How does a helix hold on to a surface that is partly greasy and partly acidic? That is the problem posed by our target, a phosphoribosyltransferase domain-containing protein from Faecalibaculum. At this site, leucine, proline and tryptophan lie beside a threonine-bearing loop and several carboxylates, which are costly to take out of water without a partner.

Here is the target: MLLDDDCLCPECRKRVQELKQTYRIEGRFVHVLYVYNEFMEQLFFQYKEDRDIALAPLFLSGQSRLIRRLRGCRIAALASWPEKTLQRGFDPLTEILRAWNLEADRPWHKTRSFKQSENDPGTRKEVGHLIACTPDTTRQRRPGRLLILDDVLTTGATLDALFSLCPDAQAEALVLAAHPLWLETHKKDRQSHPVFFR

And here is our starting design, a helical minibinder of 88 residues: SAAQRALYAAQRAYYYARRVLRAAGFPKTVDDVLEVLERSGEFMRIRAEVRRQIRPALGPAGRDDAVVDRKLEETARTIARLILERHR

Folding the sequences together gives this model.
């Protein structure tokens, strides 16, 4: 929609590194919207840790073509830890999507982790071996391509786990931002003619 | 996987390098960044962890210390370059 103007000021927009690239990782397409640069780190930190829910619309602001595509997808995402959702007061991905009238299914959940060091901010824990399917006895199949959504791609362990639990071999993933080192490590996996963002 | 653990260790090093440089100033070149980081005990401990995780990620080639050290240097230089690109 042409009236969905970018909510970021011009100087803030310059600090957002839009990527819009697709990577083929072990036979699966992974679409990356932004580089997880310092500005994005600060934005996600303020959103998640300072609990500034008003920031939710900013993550997809200015992305009208992507939003239109997402309306045609079956979006599935990993549920946050229940304790974290209670402490924060909202689920970060849910509110990002809801700001643009989108919803995601939650067919997976994190199993309870017995990790000793939660005191290590700025360090991302490995999560792949702590994810399980959530039972659903009434789920109906929905039309559309299955799209796994995650906010930040660091090592790829989360996506690997989700893809391994996903029976749909045609499923793809979208991450809002990816770490620069992940992007560098996987630059040879970048697709020459990405169509997802067009 | 071993590759993902090495990447995670490198991402920790990226975070700590940025912290060191924010306190000491951002040099203009990769070589100067590496000189600053080598003076930081905190960064050098993280760098040792990166080395430890690189070895298994290289498979059989990881038995050769020269190969591991070359990959570690390449990783450190990549970290420095990526940090500097943010400040140009």
């Amino acid at each position: 929609m042409l009236l969905d103007d970018d909510c970021l000021c011009p100087e803030c927009r310059k600090r957002v590194q839009e990527l819009k690239q697709t990577y083929r990782i072990e036979g699966r397409f992974v679409h990356v919207l932004y580089v997880y640069n310092e500005f994005m780190e600060q934005l996600f930190f303020q959103y998640k840790e300072d609990r500034d829910i008003a920031l939710a619309p900013l993550f997809l602001s200015g992305q009208s073509r992507l939003i239109r595509r997402l309306r045609g997808c079956r979006i599935a995402a990993l549920a946050s830890w229940p304790e974290k959702t209670l402490q924060r007061g909202f689920d970060p991905l849910t509110e990002i999507l809801r700001a643009w009238n989108l919803e995601a299914d939650r067919p997976w959940h994190k199993t309870r982790s017995f990790k000793q060091s939660e005191n290590d901010p700025g360090t991302r824990k490995e999560v792949g071996h702590l994810i399980a399917c959530t039972p659903d006895t009434t789920r109906q199949r929905r039309p559309g391509r299955l799209l796994i959504l995650d906010d930040v791609l660091t090592t790829g362990a989360t996506l690997d786990a989700l893809f391994s639990l996903c029976p749909d071999a045609q499923a793809e993933a979208l991450v809002l931002a990816a770490h620069p080192l992940w992007l560098e490590t996987h630059k040879k996996d970048r697709q020459s003619h990405p169509v997802f963002f067009r | 996987s071993a590759a993902q653990r090495a990447l995670y260790a490198a991402q920790r090093a990226y975070y700590y390098a940025r912290r060191v440089l924010r306190a000491a100033g951002f040099p203009k070149t990769v070589d100067d960044v590496l000189e600053v980081l080598e003076r930081s005990g905190e960064f050098m401990r993280i760098r040792a962890e990166v080395r430890r995780q690189i070895r298994p990620a290289l498979g059989p080639a990881g038995r050769d210390d020269a190969v591991v050290d070359r990959k570690l240097e390449e990783t450190a230089r990549t970290i420095a370059r990526l940090i500097l690109e943010r400040h140009r």

Every structure here is computed rather than measured, as is every gain, loss or tie. We make each variant from the best design so far and compare it with that design. The edits are always in the binder.

## Arginine to leucine at 12

We begin in helix 1 with Arg12Leu, and predicted binding is much weaker. The arginine only grazes the target's Asp120, while the leucine finds no lasting partner, and the binder shifts position. Losing a positive charge near an aspartate may matter, but so faint a contact hardly explains the size of the drop.

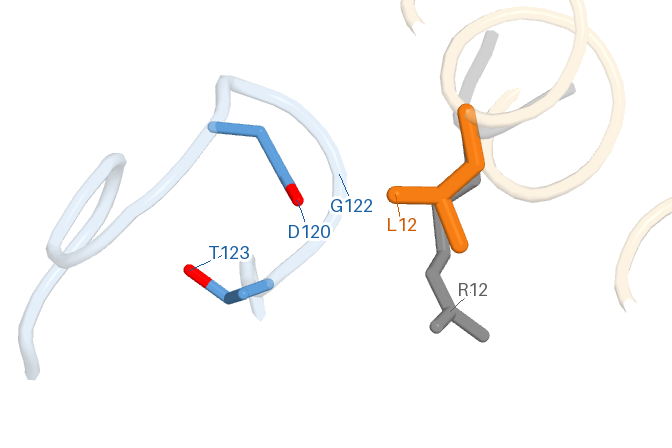
Arg12Leu is shown with the old side chain in gray, the new one in orange, and the target's Asp120, Gly122 and Thr123 in blue. Dashes in these pictures mark polar contacts in a single prediction; the text goes by what most predictions agree on, which may be fewer bonds.

## Alanine to glutamate at 10

Ala10Glu makes predicted binding far weaker. The alanine sits just within reach of the target's Leu181, and with glutamate the binder can no longer be placed reliably. A longer, charged side chain probably fits poorly beside that leucine.

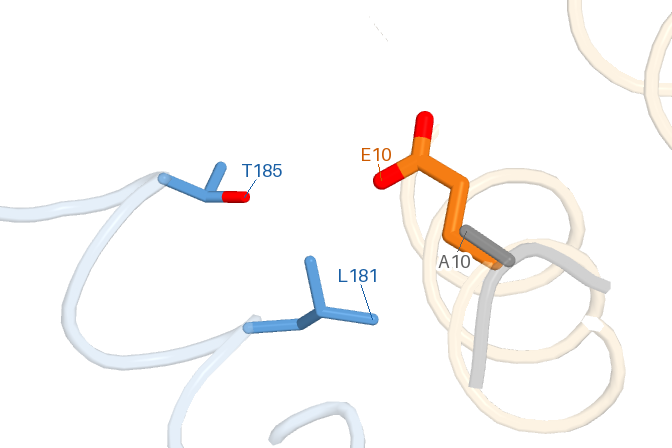
Ala10Glu is laid onto the earlier design's pose, with the target's Leu181 and Thr185.

## Alanine to serine at 10

With Ala10Ser, predicted binding is weaker. Serine brushes the target's Leu181 just as alanine does, so the contacts offer no explanation. Perhaps the cost comes from the added hydroxyl, or from serine's lower tendency to form a helix.

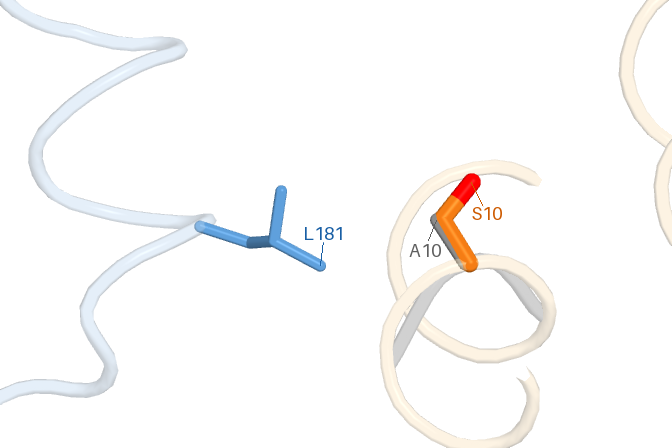
Ala10Ser appears beside the target's Leu181.

## Alanine to leucine at 10

Ala10Leu gives much weaker predicted binding. Alanine's light touch on the target's Leu181 gives way to a complex with no dependable arrangement. Since charged, polar and greasy replacements all lose, I infer that this position has little room for more than a methyl group.

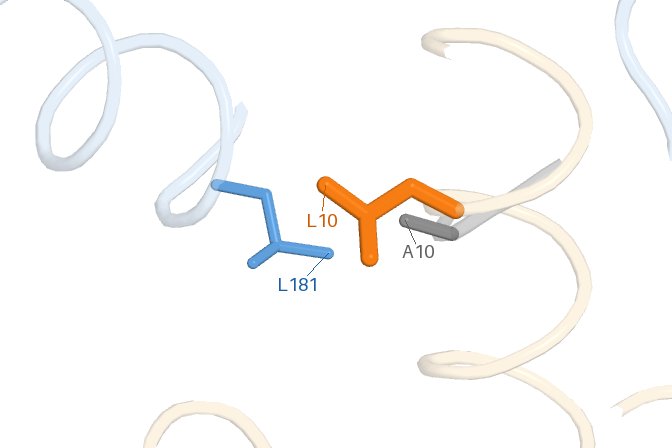
Ala10Leu is overlaid on the earlier design's pose, next to the target's Leu181.

## Threonine to leucine at 78

Over in helix 4, Thr78Leu leaves predicted binding about the same. Threonine rests against the target's Glu184, and leucine keeps that contact while also reaching Leu181. So an added hydrophobic contact need not bring a gain, and we keep threonine.

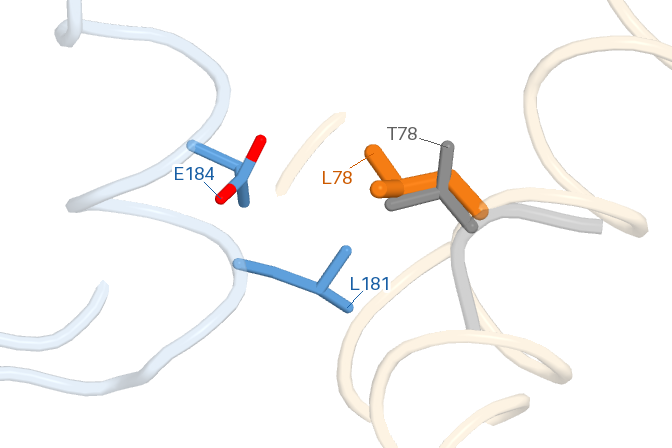
Here we see Thr78Leu with the target's Leu181 and Glu184.

## Glutamine to arginine at 11

Predicted binding is far weaker for Gln11Arg. The glutamine, in helix 1, hydrogen bonds to the backbone of the target's Thr154 and nestles against Thr154, His179 and Leu181. With arginine, the binder's placement becomes uncertain. Its length and charge may be hard to accommodate among those neighbors.

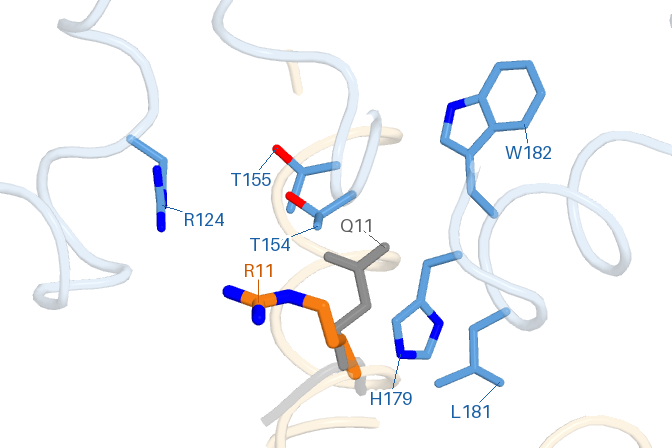
Gln11Arg is drawn among target residues including Arg124, Thr154, His179 and Leu181.

## Leucine to threonine at 7

Leu7Thr sharply weakens predicted binding. From helix 1, the leucine lies against the target's Thr155, Leu181 and Trp182, whereas the threonine variant yields no trustworthy model of the complex. A shorter, more polar side chain probably cannot fill this largely hydrophobic space.

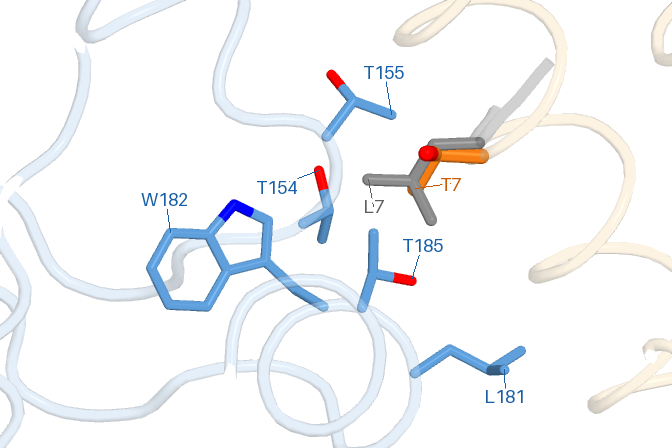
This view shows Leu7Thr with the target's Thr155, Leu181, Trp182 and their neighbors.

## Glutamine to isoleucine at 11

With Gln11Ile, predicted binding is stronger. Isoleucine gives up the hydrogen bond to the target's backbone but still meets Thr154, His179 and Leu181. A polar group must shed water to make such a bond, so a compact hydrocarbon may be the better bargain here. We carry Ile11 forward, and this becomes the best design so far.

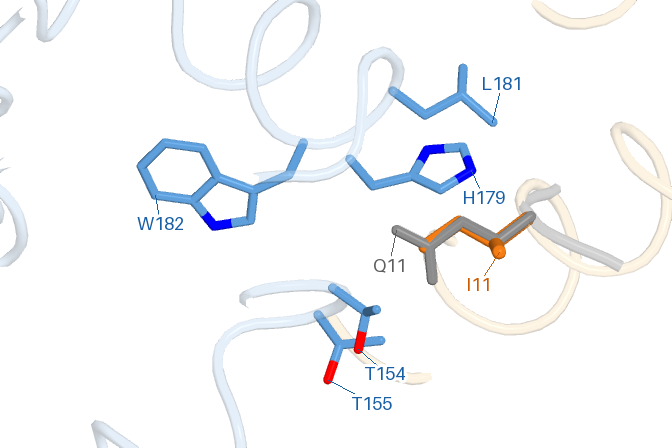
Gln11Ile appears with target residues including Thr154, His179 and Leu181.

## Tyrosine to phenylalanine at 15

Tyr15Phe weakens predicted binding. This helix 1 tyrosine both touches and hydrogen bonds to the target's Glu41 and His179. Phenylalanine keeps the packing but loses the bonds, and a new contact between the binder's Arg18 and the target's Glu38 does not make up the difference. The hydroxyl seems to earn its place.

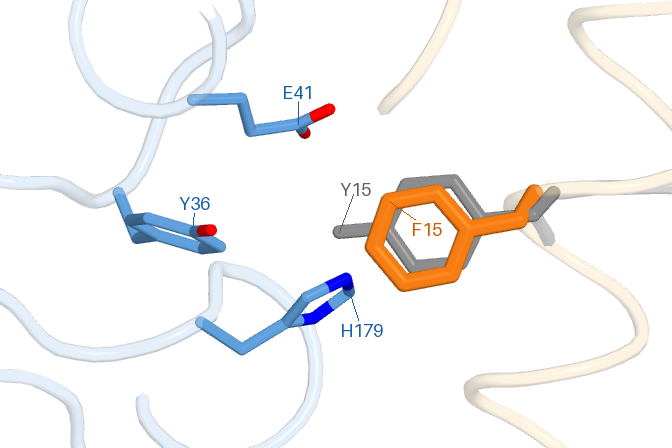
Tyr15Phe is shown with the target's Tyr36, Glu41 and His179.

## Leucine to tyrosine at 7

For Leu7Tyr, predicted binding is much weaker. Where leucine fits against the target's Thr155, Leu181 and Trp182, tyrosine leaves the binder without a convincing position. Taken with the threonine variant, this suggests a space that suits a nonpolar side chain of about leucine's size.

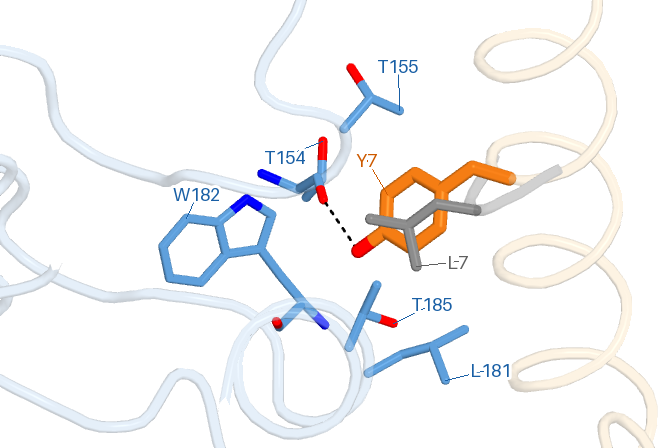
Here is Leu7Tyr, with target residues including Thr155, Leu181 and Trp182.

## Threonine to tyrosine at 78

Thr78Tyr leads to far weaker predicted binding. Like leucine, tyrosine adds the target's Leu181 to the existing contact with Glu184. This time, though, the binder's Arg81 loses its salt bridge to Glu184. The bulky ring may disturb a charge pair that leucine leaves intact.

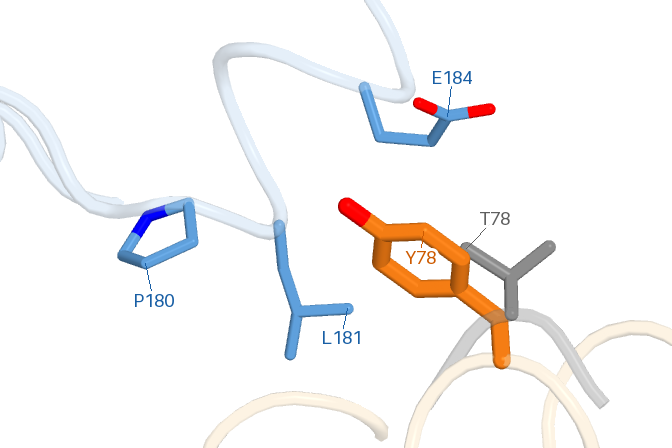
Thr78Tyr is drawn beside the target's Pro180, Leu181 and Glu184.

## Arginine to tyrosine at 18

Predicted binding is essentially unchanged by Arg18Tyr. This helix 1 position trades a salt bridge with the target's Glu41 for a hydrogen bond to Glu38. Meanwhile, the binder's Arg22 loses its bridge to Glu38, and the binder's Arg86 leaves the target's Pro180 to pair with both glutamates. These exchanges may roughly cancel, and Arg18 stays.

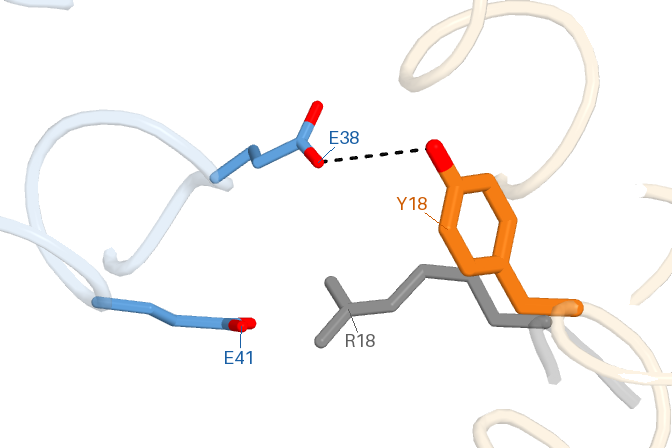
We see Arg18Tyr with the target's Glu38 and Glu41.

## Leucine to asparagine at 82

Leu82Asn results in weaker predicted binding. The leucine, in helix 4, covers the target's Pro180 and Leu181. Asparagine keeps Pro180 and hydrogen bonds to Glu184, but lets go of Leu181. The binder's Arg86 also picks up the target's Gln17, Val35 and Asn37. Apparently, the lost hydrophobic packing outweighs these additions.

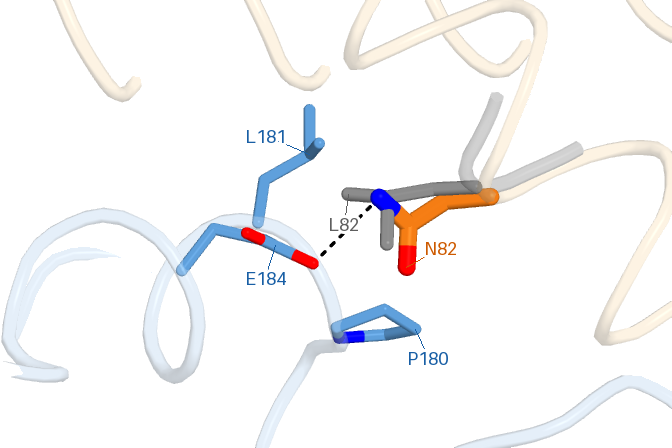
Leu82Asn appears alongside the target's Pro180, Leu181 and Glu184.

## Tyrosine to valine at 14

Predicted binding becomes much weaker with Tyr14Val. In helix 1, the tyrosine spans the target's His179 and Leu181, while valine reaches only Leu181. Next door, the binder's Tyr15 loses its hydrogen bonds to the target's Glu41 and His179, along with its packing against Glu41. The ring at 14 may therefore help position its neighbor too.

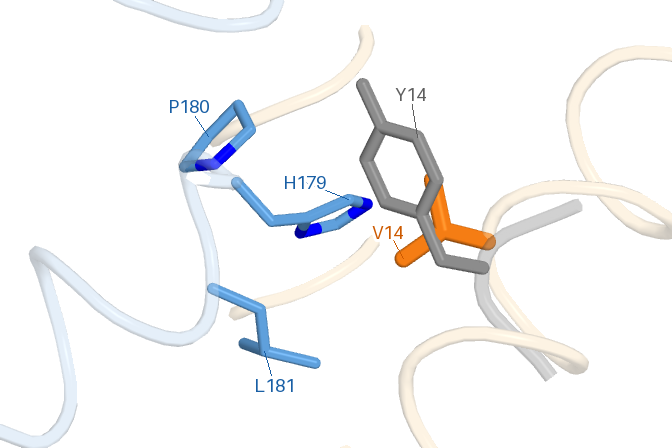
Tyr14Val is shown with the target's His179, Pro180 and Leu181.

## Arginine to glutamate at 86

Arg86Glu makes predicted binding stronger. The arginine, in helix 4, leans on the target's Pro180. Glutamate instead lies against the target's Asn37 and Glu38 and hydrogen bonds to the backbone of Glu38, a residue that the binder's Arg18 now touches as well. This brings like charges close together, but the new contacts plausibly outweigh the repulsion. Glu86 joins Ile11 in the best design so far.

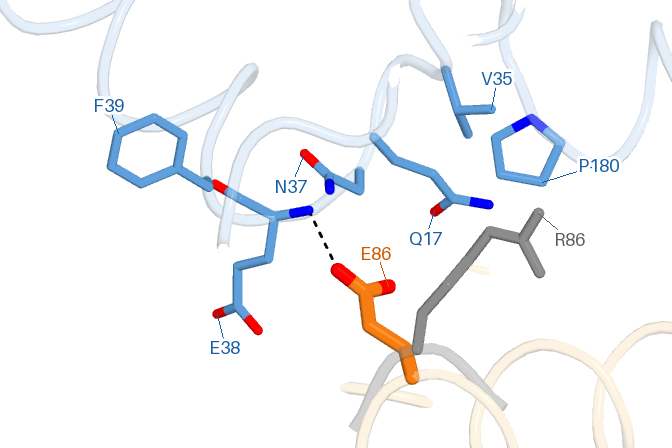
Arg86Glu is drawn with target residues including Asn37, Glu38, Phe39 and Pro180.

## Tyrosine to lysine at 8

With Tyr8Lys, predicted binding holds roughly steady. Both side chains reach from helix 1 to the target's Thr155, so the hydrocarbon stretch of lysine may stand in for the ring. We keep tyrosine.

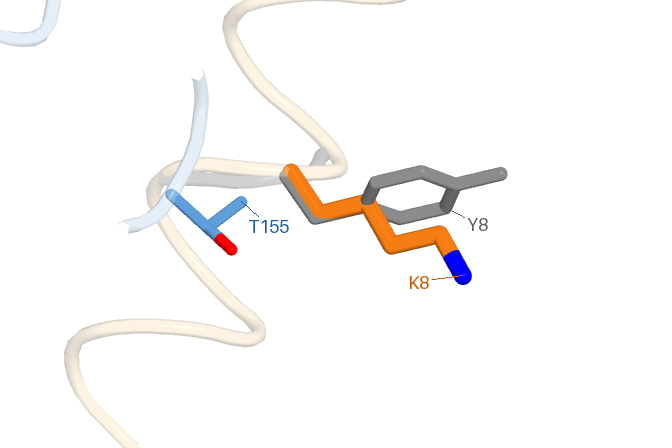
Tyr8Lys appears next to the target's Thr155.

## What this target asks of a binder

The best design overall is Gln11Ile/Arg86Glu. Its predicted binding is much stronger than that of the starting design, and its interface is modelled with confidence.

Here is its sequence: SAAQRALYAAIRAYYYARRVLRAAGFPKTVDDVLEVLERSGEFMRIRAEVRRQIRPALGPAGRDDAVVDRKLEETARTIARLILEEHR

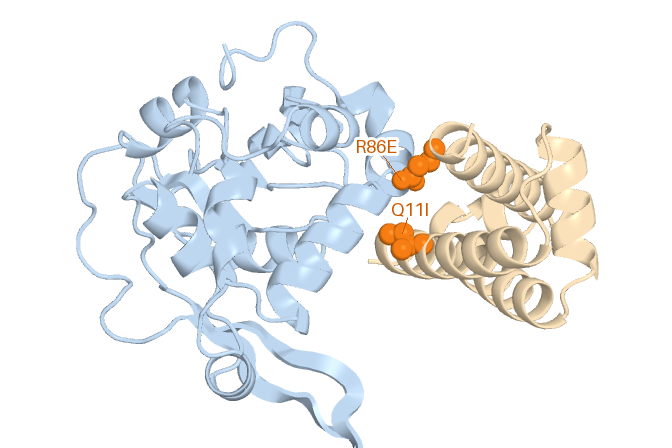
The whole final complex shows the target in pale blue and the binder in pale orange, with the side chains changed by Gln11Ile/Arg86Glu as orange spheres.

So what do the predictions favor? At the center, they favor a well-fitted hydrophobic surface around the target's Leu181. On the binder, that means leucine at 7, a compact nonpolar residue such as isoleucine at 11, a tyrosine ring at 14 and leucine at 82, with a small alanine at 10. The binder's Ile79 also meets Leu181, though no variant tests it.

Around that center, they favor polar groups with specific partners. The binder's Tyr15 offers its hydroxyl to the target's Glu41 and His179, and the binder's Glu86 accepts a hydrogen bond from the target's backbone at Glu38. The salt bridge from the binder's Arg81 to the target's Glu184 also looks worth preserving, although the evidence is indirect. There is some freedom elsewhere in the binder, since lysine at 8, tyrosine at 18 and leucine at 78 each make little difference.

The predictions argue against enlarging position 10, putting threonine or tyrosine at 7, arginine at 11 or tyrosine at 78, shrinking 14, or making 82 polar. They also caution against swapping Arg12 for leucine, however lightly it touches the target. What they favor is a binder that matches the greasy center in size and shape and meets the acidic rim with well-placed hydrogen bonds and salt bridges.